The target was 50S ribosomal protein L13 from the Parcubacteria group.

Target sequence: MEPAHITIDATGKSMGRLATQVVRVLLGKHTPEYKRNLQQVCPLVSIEHIDAVRFTGKKLSQKVYRYHTGYMGHLKEIKVKALFAAKPSAVFMHTIRGMLPKNNQRDKLLKNIIFT

Starting nanobody sequence: EVQLVESGGGVVQPGGSLRLSCAASGFTVSTRDMYWYRQAAGIERELIASILSDGRIYYVDSVKGRFTISRDNSENTMYLQMNSLRAEDTGLYYCASDTPERYYGIRENIAYWGQGTLVTVSS

In silico complex, binder last:
Amino acid sequence: MEPAHITIDATGKSMGRLATQVVRVLLGKHTPEYKRNLQQVCPLVSIEHIDAVRFTGKKLSQKVYRYHTGYMGHLKEIKVKALFAAKPSAVFMHTIRGMLPKNNQRDKLLKNIIFT
Amino acid sequence: EVQLVESGGGVVQPGGSLRLSCAASGFTVSTRDMYWYRQAAGIERELIASILSDGRIYYVDSVKGRFTISRDNSENTMYLQMNSLRAEDTGLYYCASDTPERYYGIRENIAYWGQGTLVTVSS
């Protein structure tokens, strides 16, 4: 099966709706279900204008991401509102990561999202 | 220090061929996801070809069958073989790569860019 390159314009879409659309594309949920047909080639999804995506509401003003830095990393925090202002693609990737099946394929699927 | 340096651009007639090179330093090309972009005058940069670290290759429809992306680990270089060139292929061609570094716990899928090499297809 020939791999696909799919482009999605983020302008004016809500973060949640865009994330749902991208997850659906990455997982091939519209594909008829045969159990042994797990070898489908995951499409590459290019997202245009991620800076124009809508990400608003109460969660934005209150939410914090926590992460560890480096080899001996300490727990660090960043407010999601600040991260969105600086790098909206990172907020989108964090959202997608939480929506994907938590298995060894998740990192592979995340590599198929690119921002242009 | 990561650097990407494109070369191989030039002036070519329609139907002609060019081979672009993207010489990498600071990482091994087989360990990264790498990309070719192009930008025609007055429009936004567009992704045209990708080669992922696991070997998967993607093209946009407008170049499929005419362009071939590849890499050579011994020369630490990514290539774009461009055949059957058309006037619409004129533009600046950039290579790009990801990074293993995390930005607030998230990997960047594109972190580094080359300077660009100009391709002109004129009759």

All structures and outcomes described here were computed from predictions of the binding interface, and none was measured.

The first round made D54W in CDR2 of the starting nanobody, where Asp54 only grazed the target's Lys108. Under D54W, predicted binding to the target was far worse. The variant could not be placed reliably, so no new contacts explained the loss, though a bulky indole may be a poor substitute for a small, charged loop residue. The starting design remained the template.

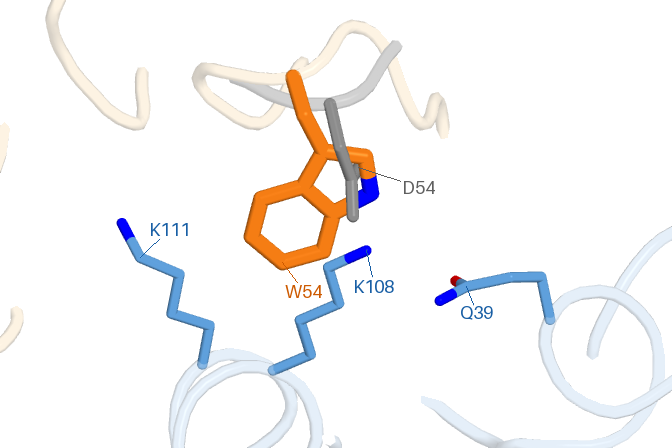
D54W is shown near target Gln39, Lys108 and Lys111, with the old side chain gray, the new one orange and the target's residues blue. Here and below, any dashes link polar atoms that lie close in one sampled model; only those that persist from model to model count as bonds in the text.

The second round combined D33I in CDR1 with Y103F in CDR3. Asp33 had formed a salt bridge with the target's Lys111, and Tyr103 had rested against target Leu83 and Lys87. In this binder, the pair was predicted to boost binding, and the variant became the template.

Ile33 now met target Leu44, while Phe103 kept the tyrosine's partners and added Ala86 on the same helix. The binder also shifted, bringing its Tyr35 and Ser50 to target His5 and its Leu52 to target Leu44. Binder Tyr37, Leu47 and Arg56 let go of target Thr116, Ile114 and Asn112, respectively. Better nonpolar packing probably outweighed the lost salt bridge, but neither change could be credited alone.

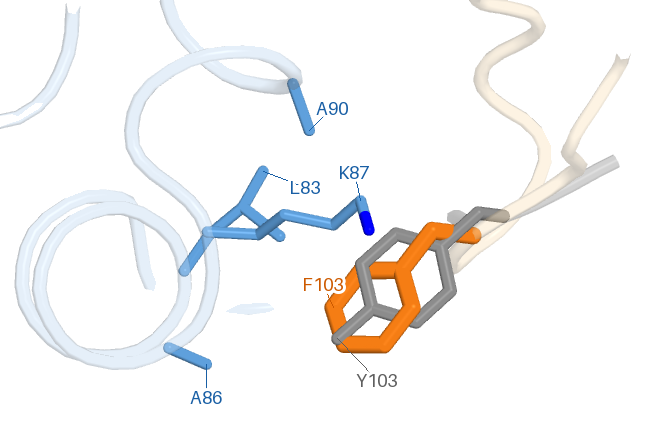
Y103F is shown with target Leu83, Ala86, Lys87 and Ala90.

Next came I106L in CDR3, where Ile106 lay against the target's Tyr65, Ala90 and His94. The computed verdict was strongly destabilizing for binding, and the template was kept. No dependable arrangement of the complex emerged. Leucine matches isoleucine in size but branches one carbon further out, so this site may select for shape as well as hydrophobicity.

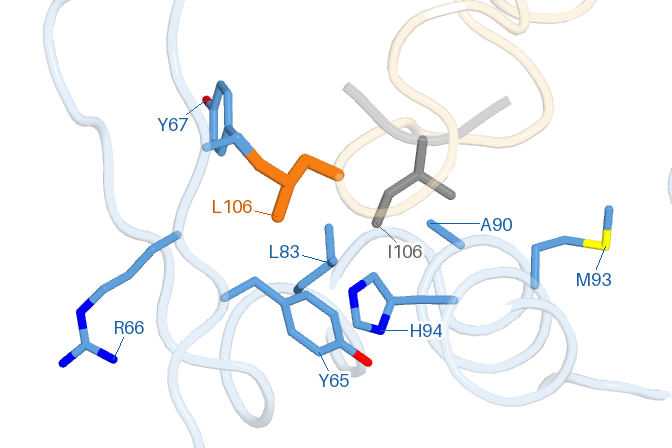
I106L is shown among target residues including Tyr65, Ala90, Met93 and His94.

The fourth round paired R56Y in CDR2 with A111T in CDR3. Arg56 had touched target Pro3, while Ala111 had sat against target Ile114 and Thr116 and shared a backbone hydrogen bond with Phe115 between them. With both changes, the modelled complex seemed far more loosely bound, and neither was kept. The binder's position was uncertain. A branched threonine might crowd the backbone pairing, but its effect could not be separated from that of replacing the arginine.

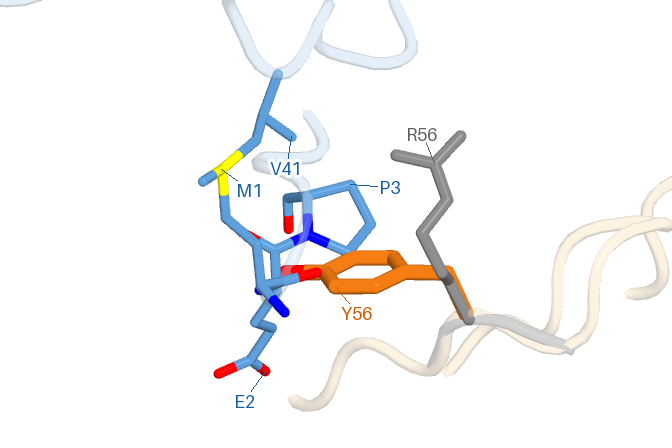
R56Y is laid onto the template's pose, near target Met1, Glu2, Pro3 and Val41.

The fifth round tried Y59W in CDR2, where Tyr59 made only glancing contact with the target's Glu2. Predicted affinity declined from that of the template, which stayed in place. Trp59 found no consistent partner on the target. The larger ring apparently added nothing to the interface, although so marginal a lost contact hardly explained the decline.

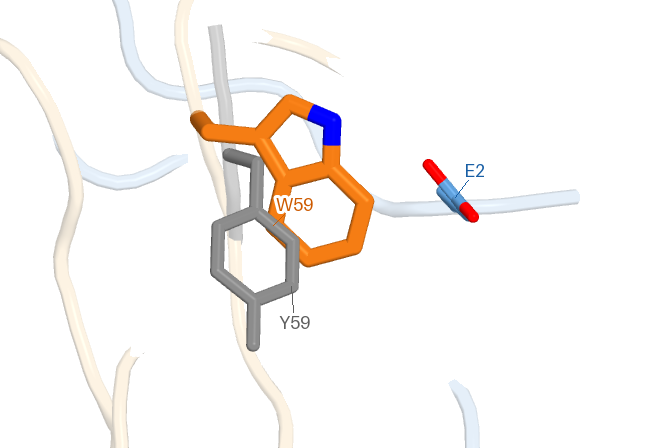
Y59W is shown beside target Glu2.

The following change, S50G in CDR2, removed a serine that hydrogen-bonded to the target's His5. Under S50G, binding was expected to be far worse, and the change was dropped. The prediction did not settle on a binding mode. Glycine has no hydroxyl and frees the backbone, so the loss of a polar contact, of local rigidity or of both could have been responsible.

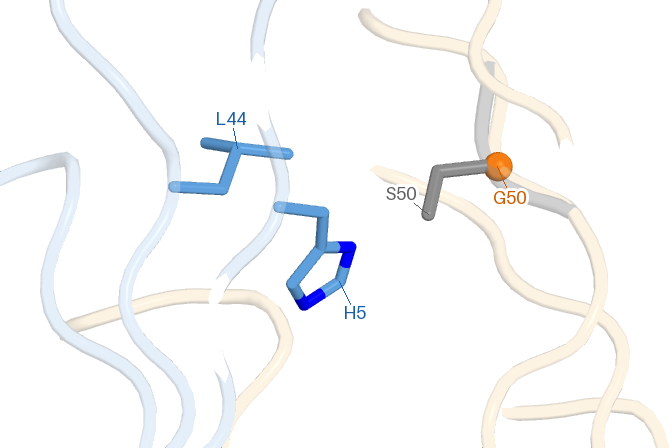
S50G is laid onto the template's pose, with target His5 and Leu44.

The seventh round made F103W in CDR3, where Phe103 lay along the target helix carrying Leu83, Ala86 and Lys87. In this binder, F103W sharply reduced predicted binding, so phenylalanine stayed. No trustworthy contacts could be read for the tryptophan. The site had accommodated the single rings of tyrosine and phenylalanine, which suggested that a fused double ring was too large.

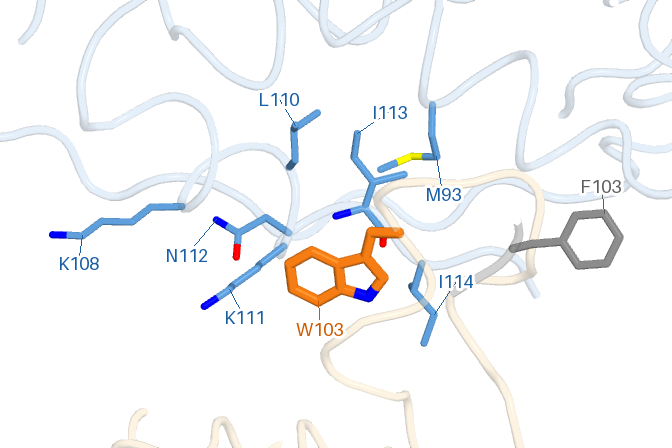
F103W is laid onto the template's pose, with target residues including Met93, Leu110, Lys111 and Ile114.

The eighth round moved one position along to Y104F. The binder's Tyr104 had nestled against target Tyr67 and Ile78. This change was computed to be highly destabilizing for binding, and the template stood. The variant had no well-defined placement. Only a hydroxyl had been removed, which hinted that it mattered, but no hydrogen bond from it to the target had been seen, and the contacts left the result unexplained.

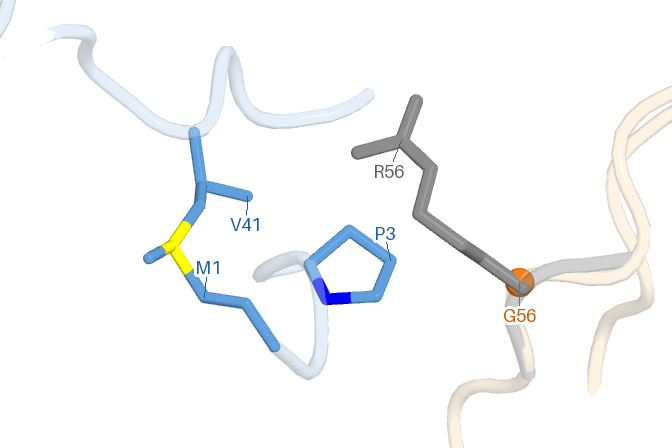
R56G, a separate change, is laid onto the template's pose near target Met1, Pro3 and Val41.

That separate change, R56G in CDR2, was in fact tried just before Y104F, on the same template, and removed the arginine side chain that touched target Pro3. With R56G, the modelled complex seemed much more loosely bound, with no reliable geometry, possibly because glycine left the loop more flexible. Both Arg56 and Tyr104 were therefore carried forward in the binder.

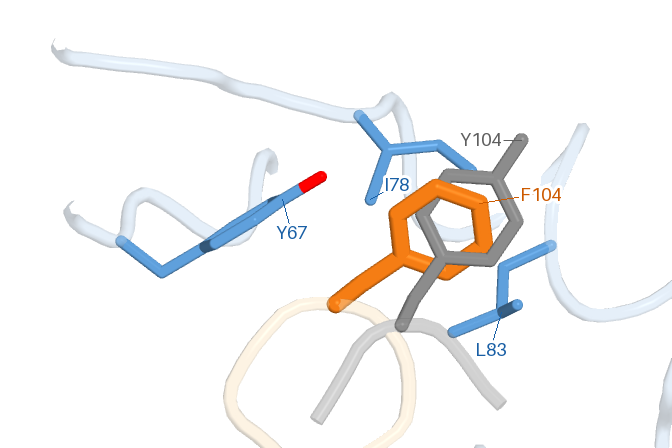
Y104F is shown with target Tyr67, Ile78 and Leu83.

The tenth round combined Y35E in CDR1 with E101S in CDR3. Tyr35 had leaned on target His5 and Ile114, and Glu101 had formed a salt bridge with target Lys87. Predicted affinity fell steeply from the template's, and both changes were discarded. The complex could not be modelled with confidence. Placing a carboxylate against a largely nonpolar surface and giving up a salt bridge were both plausible costs, and this round did not separate them.

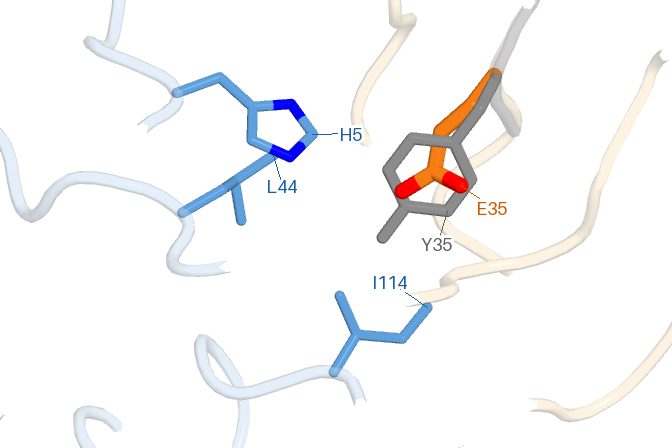
Y35E is laid onto the template's pose, with target His5, Leu44 and Ile114.

Y35R then put a positive charge in place of the same binder tyrosine, beside target His5 and Ile114. Under Y35R, computed binding was far worse, and the template was unchanged. No credible docking resulted. Arginine is long and costly to strip of water, which probably suited this patch of the target's strands poorly.

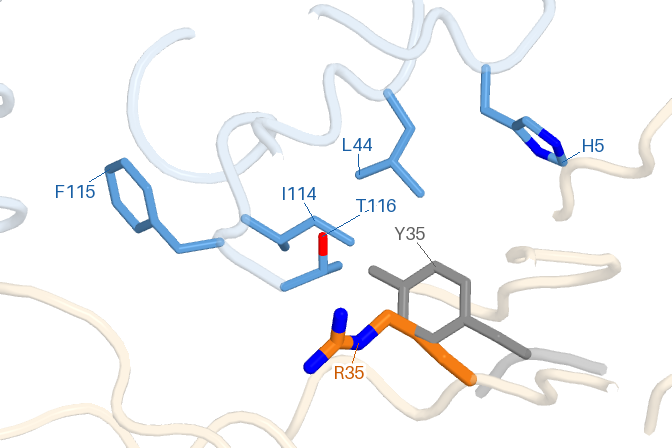
Y35R is shown with target His5, Leu44, Ile114, Phe115 and Thr116.

The twelfth round tried Y35I, replacing the ring that touched target His5 and Ile114 with a shorter, branched side chain. In this binder, Y35I greatly boosted predicted binding, and it joined D33I and Y103F in the template.

Ile35 kept the contact with target His5 but no longer reached Ile114. Nearby, binder Leu52 gained target Ala4, and binder Arg56 left target Pro3 and hydrogen-bonded to the backbone of Cys42. A close approach of like charges, binder Glu44 and target Glu48, disappeared, as did a salt bridge from binder Lys64 to target Glu2. A compact, uncharged residue probably let the surrounding interface settle better than tyrosine or the charged replacements did.

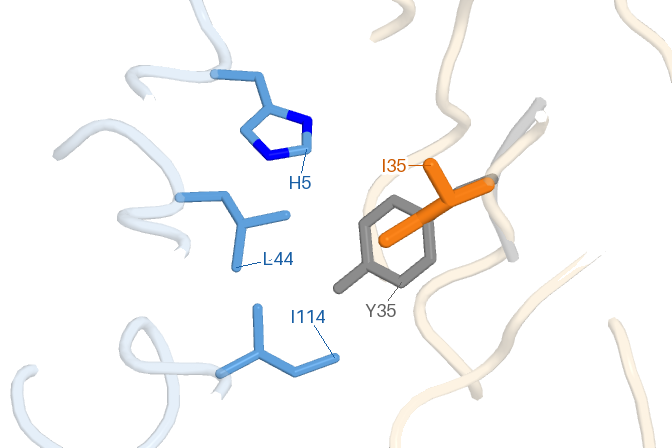
Y35I is shown with target His5, Leu44 and Ile114.

The next round introduced two aromatic rings, I33Y in CDR1 and I106F in CDR3. Ile33 had contacted target Leu44, and Ile106 had contacted target Tyr65, Ala90 and His94. The predicted verdict on the pair was strongly destabilizing for binding, and both isoleucines were retained.

Tyr33 had no lasting target contact, while Phe106 kept target Tyr65 and His94 but traded Ala90 for Leu83. The binder moved, and its Asp98, Glu101 and Glu108 lost, respectively, packing with target Ile114, the salt bridge to Lys87 and packing with Ser89. The added bulk may have displaced CDR3, though either ring could have been the cause.

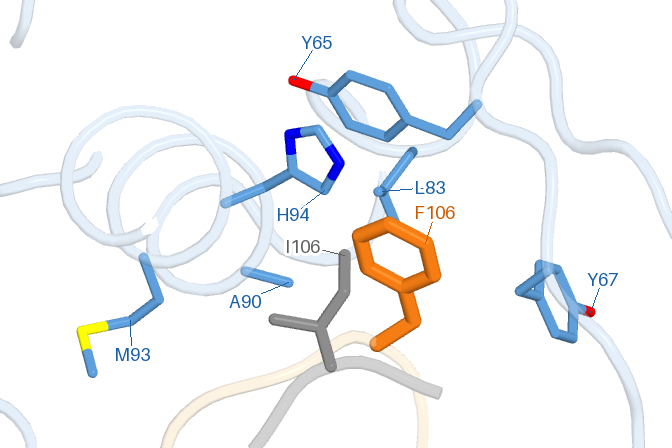
I106F is shown among target residues including Tyr65, Leu83, Ala90 and His94.

The fourteenth round made G105I in CDR3, where Gly105 just brushed the target's Tyr67. With G105I, the modelled complex seemed far more loosely bound, and glycine was kept. The variant's orientation on the target was unresolved. The loop may need glycine's small size or backbone freedom to position the neighbouring Tyr104 and Ile106.

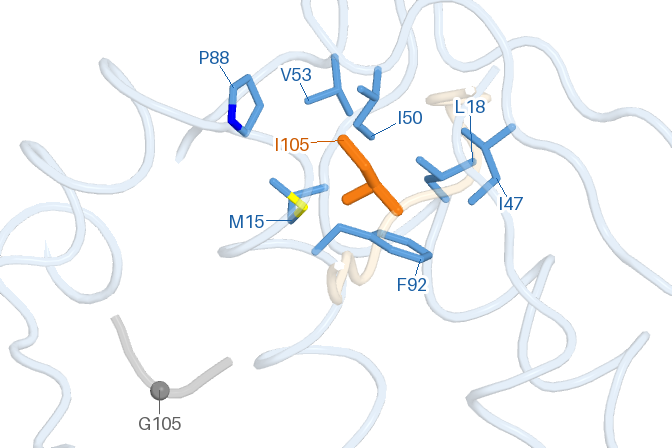
G105I is laid onto the template's pose, with target residues including Ile47, Ile50, Pro88 and Phe92.

A111D followed, at the CDR3 alanine that touched target Ile114 and Thr116 and paired with the backbone of target Phe115. Expected affinity dropped far below that of the template, which was retained. No convincing bound structure was obtained. A charge beside Ile114 and the paired backbones was probably hard to accommodate, and a need for a small residue here would also fit the earlier round containing A111T.

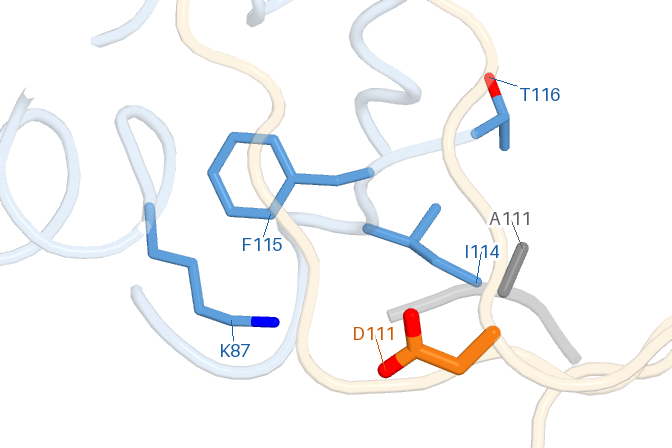
A111D is laid onto the template's pose, with target Lys87, Ile114, Phe115 and Thr116.

The sixteenth round combined R56Q in CDR2 with the reversion F103Y in CDR3. Arg56 had lain against target Ala4 and Val41 and hydrogen-bonded to the Cys42 backbone, while Phe103 had covered target Leu83, Ala86 and Lys87. Under these changes, predicted binding was far worse, and neither was adopted.

Gln56 only skimmed target Pro3, and Tyr103 kept just Lys87. Binder Leu52 lost target Ala4, and binder Glu44 again came close to target Glu48. Glutamine may have lacked the reach of arginine, and the added hydroxyl may have suited the nonpolar helix face less well, but their shares of the loss were unknown.

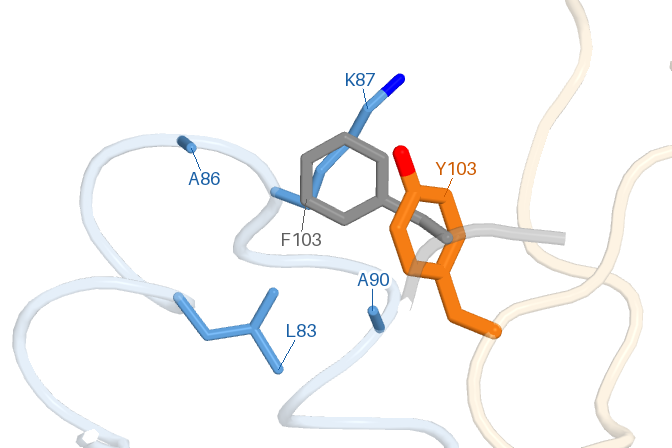
F103Y is shown with target Leu83, Ala86, Lys87 and Ala90.

The best design overall carried D33I, Y35I and Y103F. It was predicted to bind far better than the starting nanobody, with moderate confidence in the modelled interface.

Final sequence: EVQLVESGGGVVQPGGSLRLSCAASGFTVSTRIMIWYRQAAGIERELIASILSDGRIYYVDSVKGRFTISRDNSENTMYLQMNSLRAEDTGLYYCASDTPERFYGIRENIAYWGQGTLVTVSS

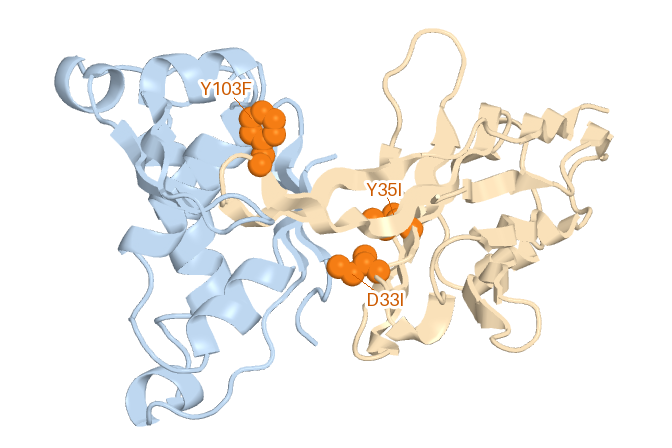
The whole final complex is shown with the target pale blue, the binder pale orange and the side chains changed by D33I, Y35I and Y103F as orange spheres.

The predictions favored compact nonpolar side chains against the target's His5 and Leu44, most clearly isoleucine at binder position 35, with Ile33 and Leu52 alongside. Binder Ser50 and Arg56 supplied hydrogen bonds to target His5 and the Cys42 backbone. In CDR3, they favored Phe103 against target Leu83 and Ala86, Tyr104 against target Tyr67 and Ile78, glycine at 105, and Ile106 against target Tyr65, Ala90 and His94. Binder Glu101 and Glu108 paired with target Lys87, while binder Asn109 and the small Ala111 held the backbone of target Phe115. The gain from Ile33 and Phe103 was seen only jointly. The predictions disfavored charge at binder positions 35 and 111, tryptophan at 54, 59 and 103, and glycine at 50 and 56, and they argued against even such conservative changes as Y104F and I106L.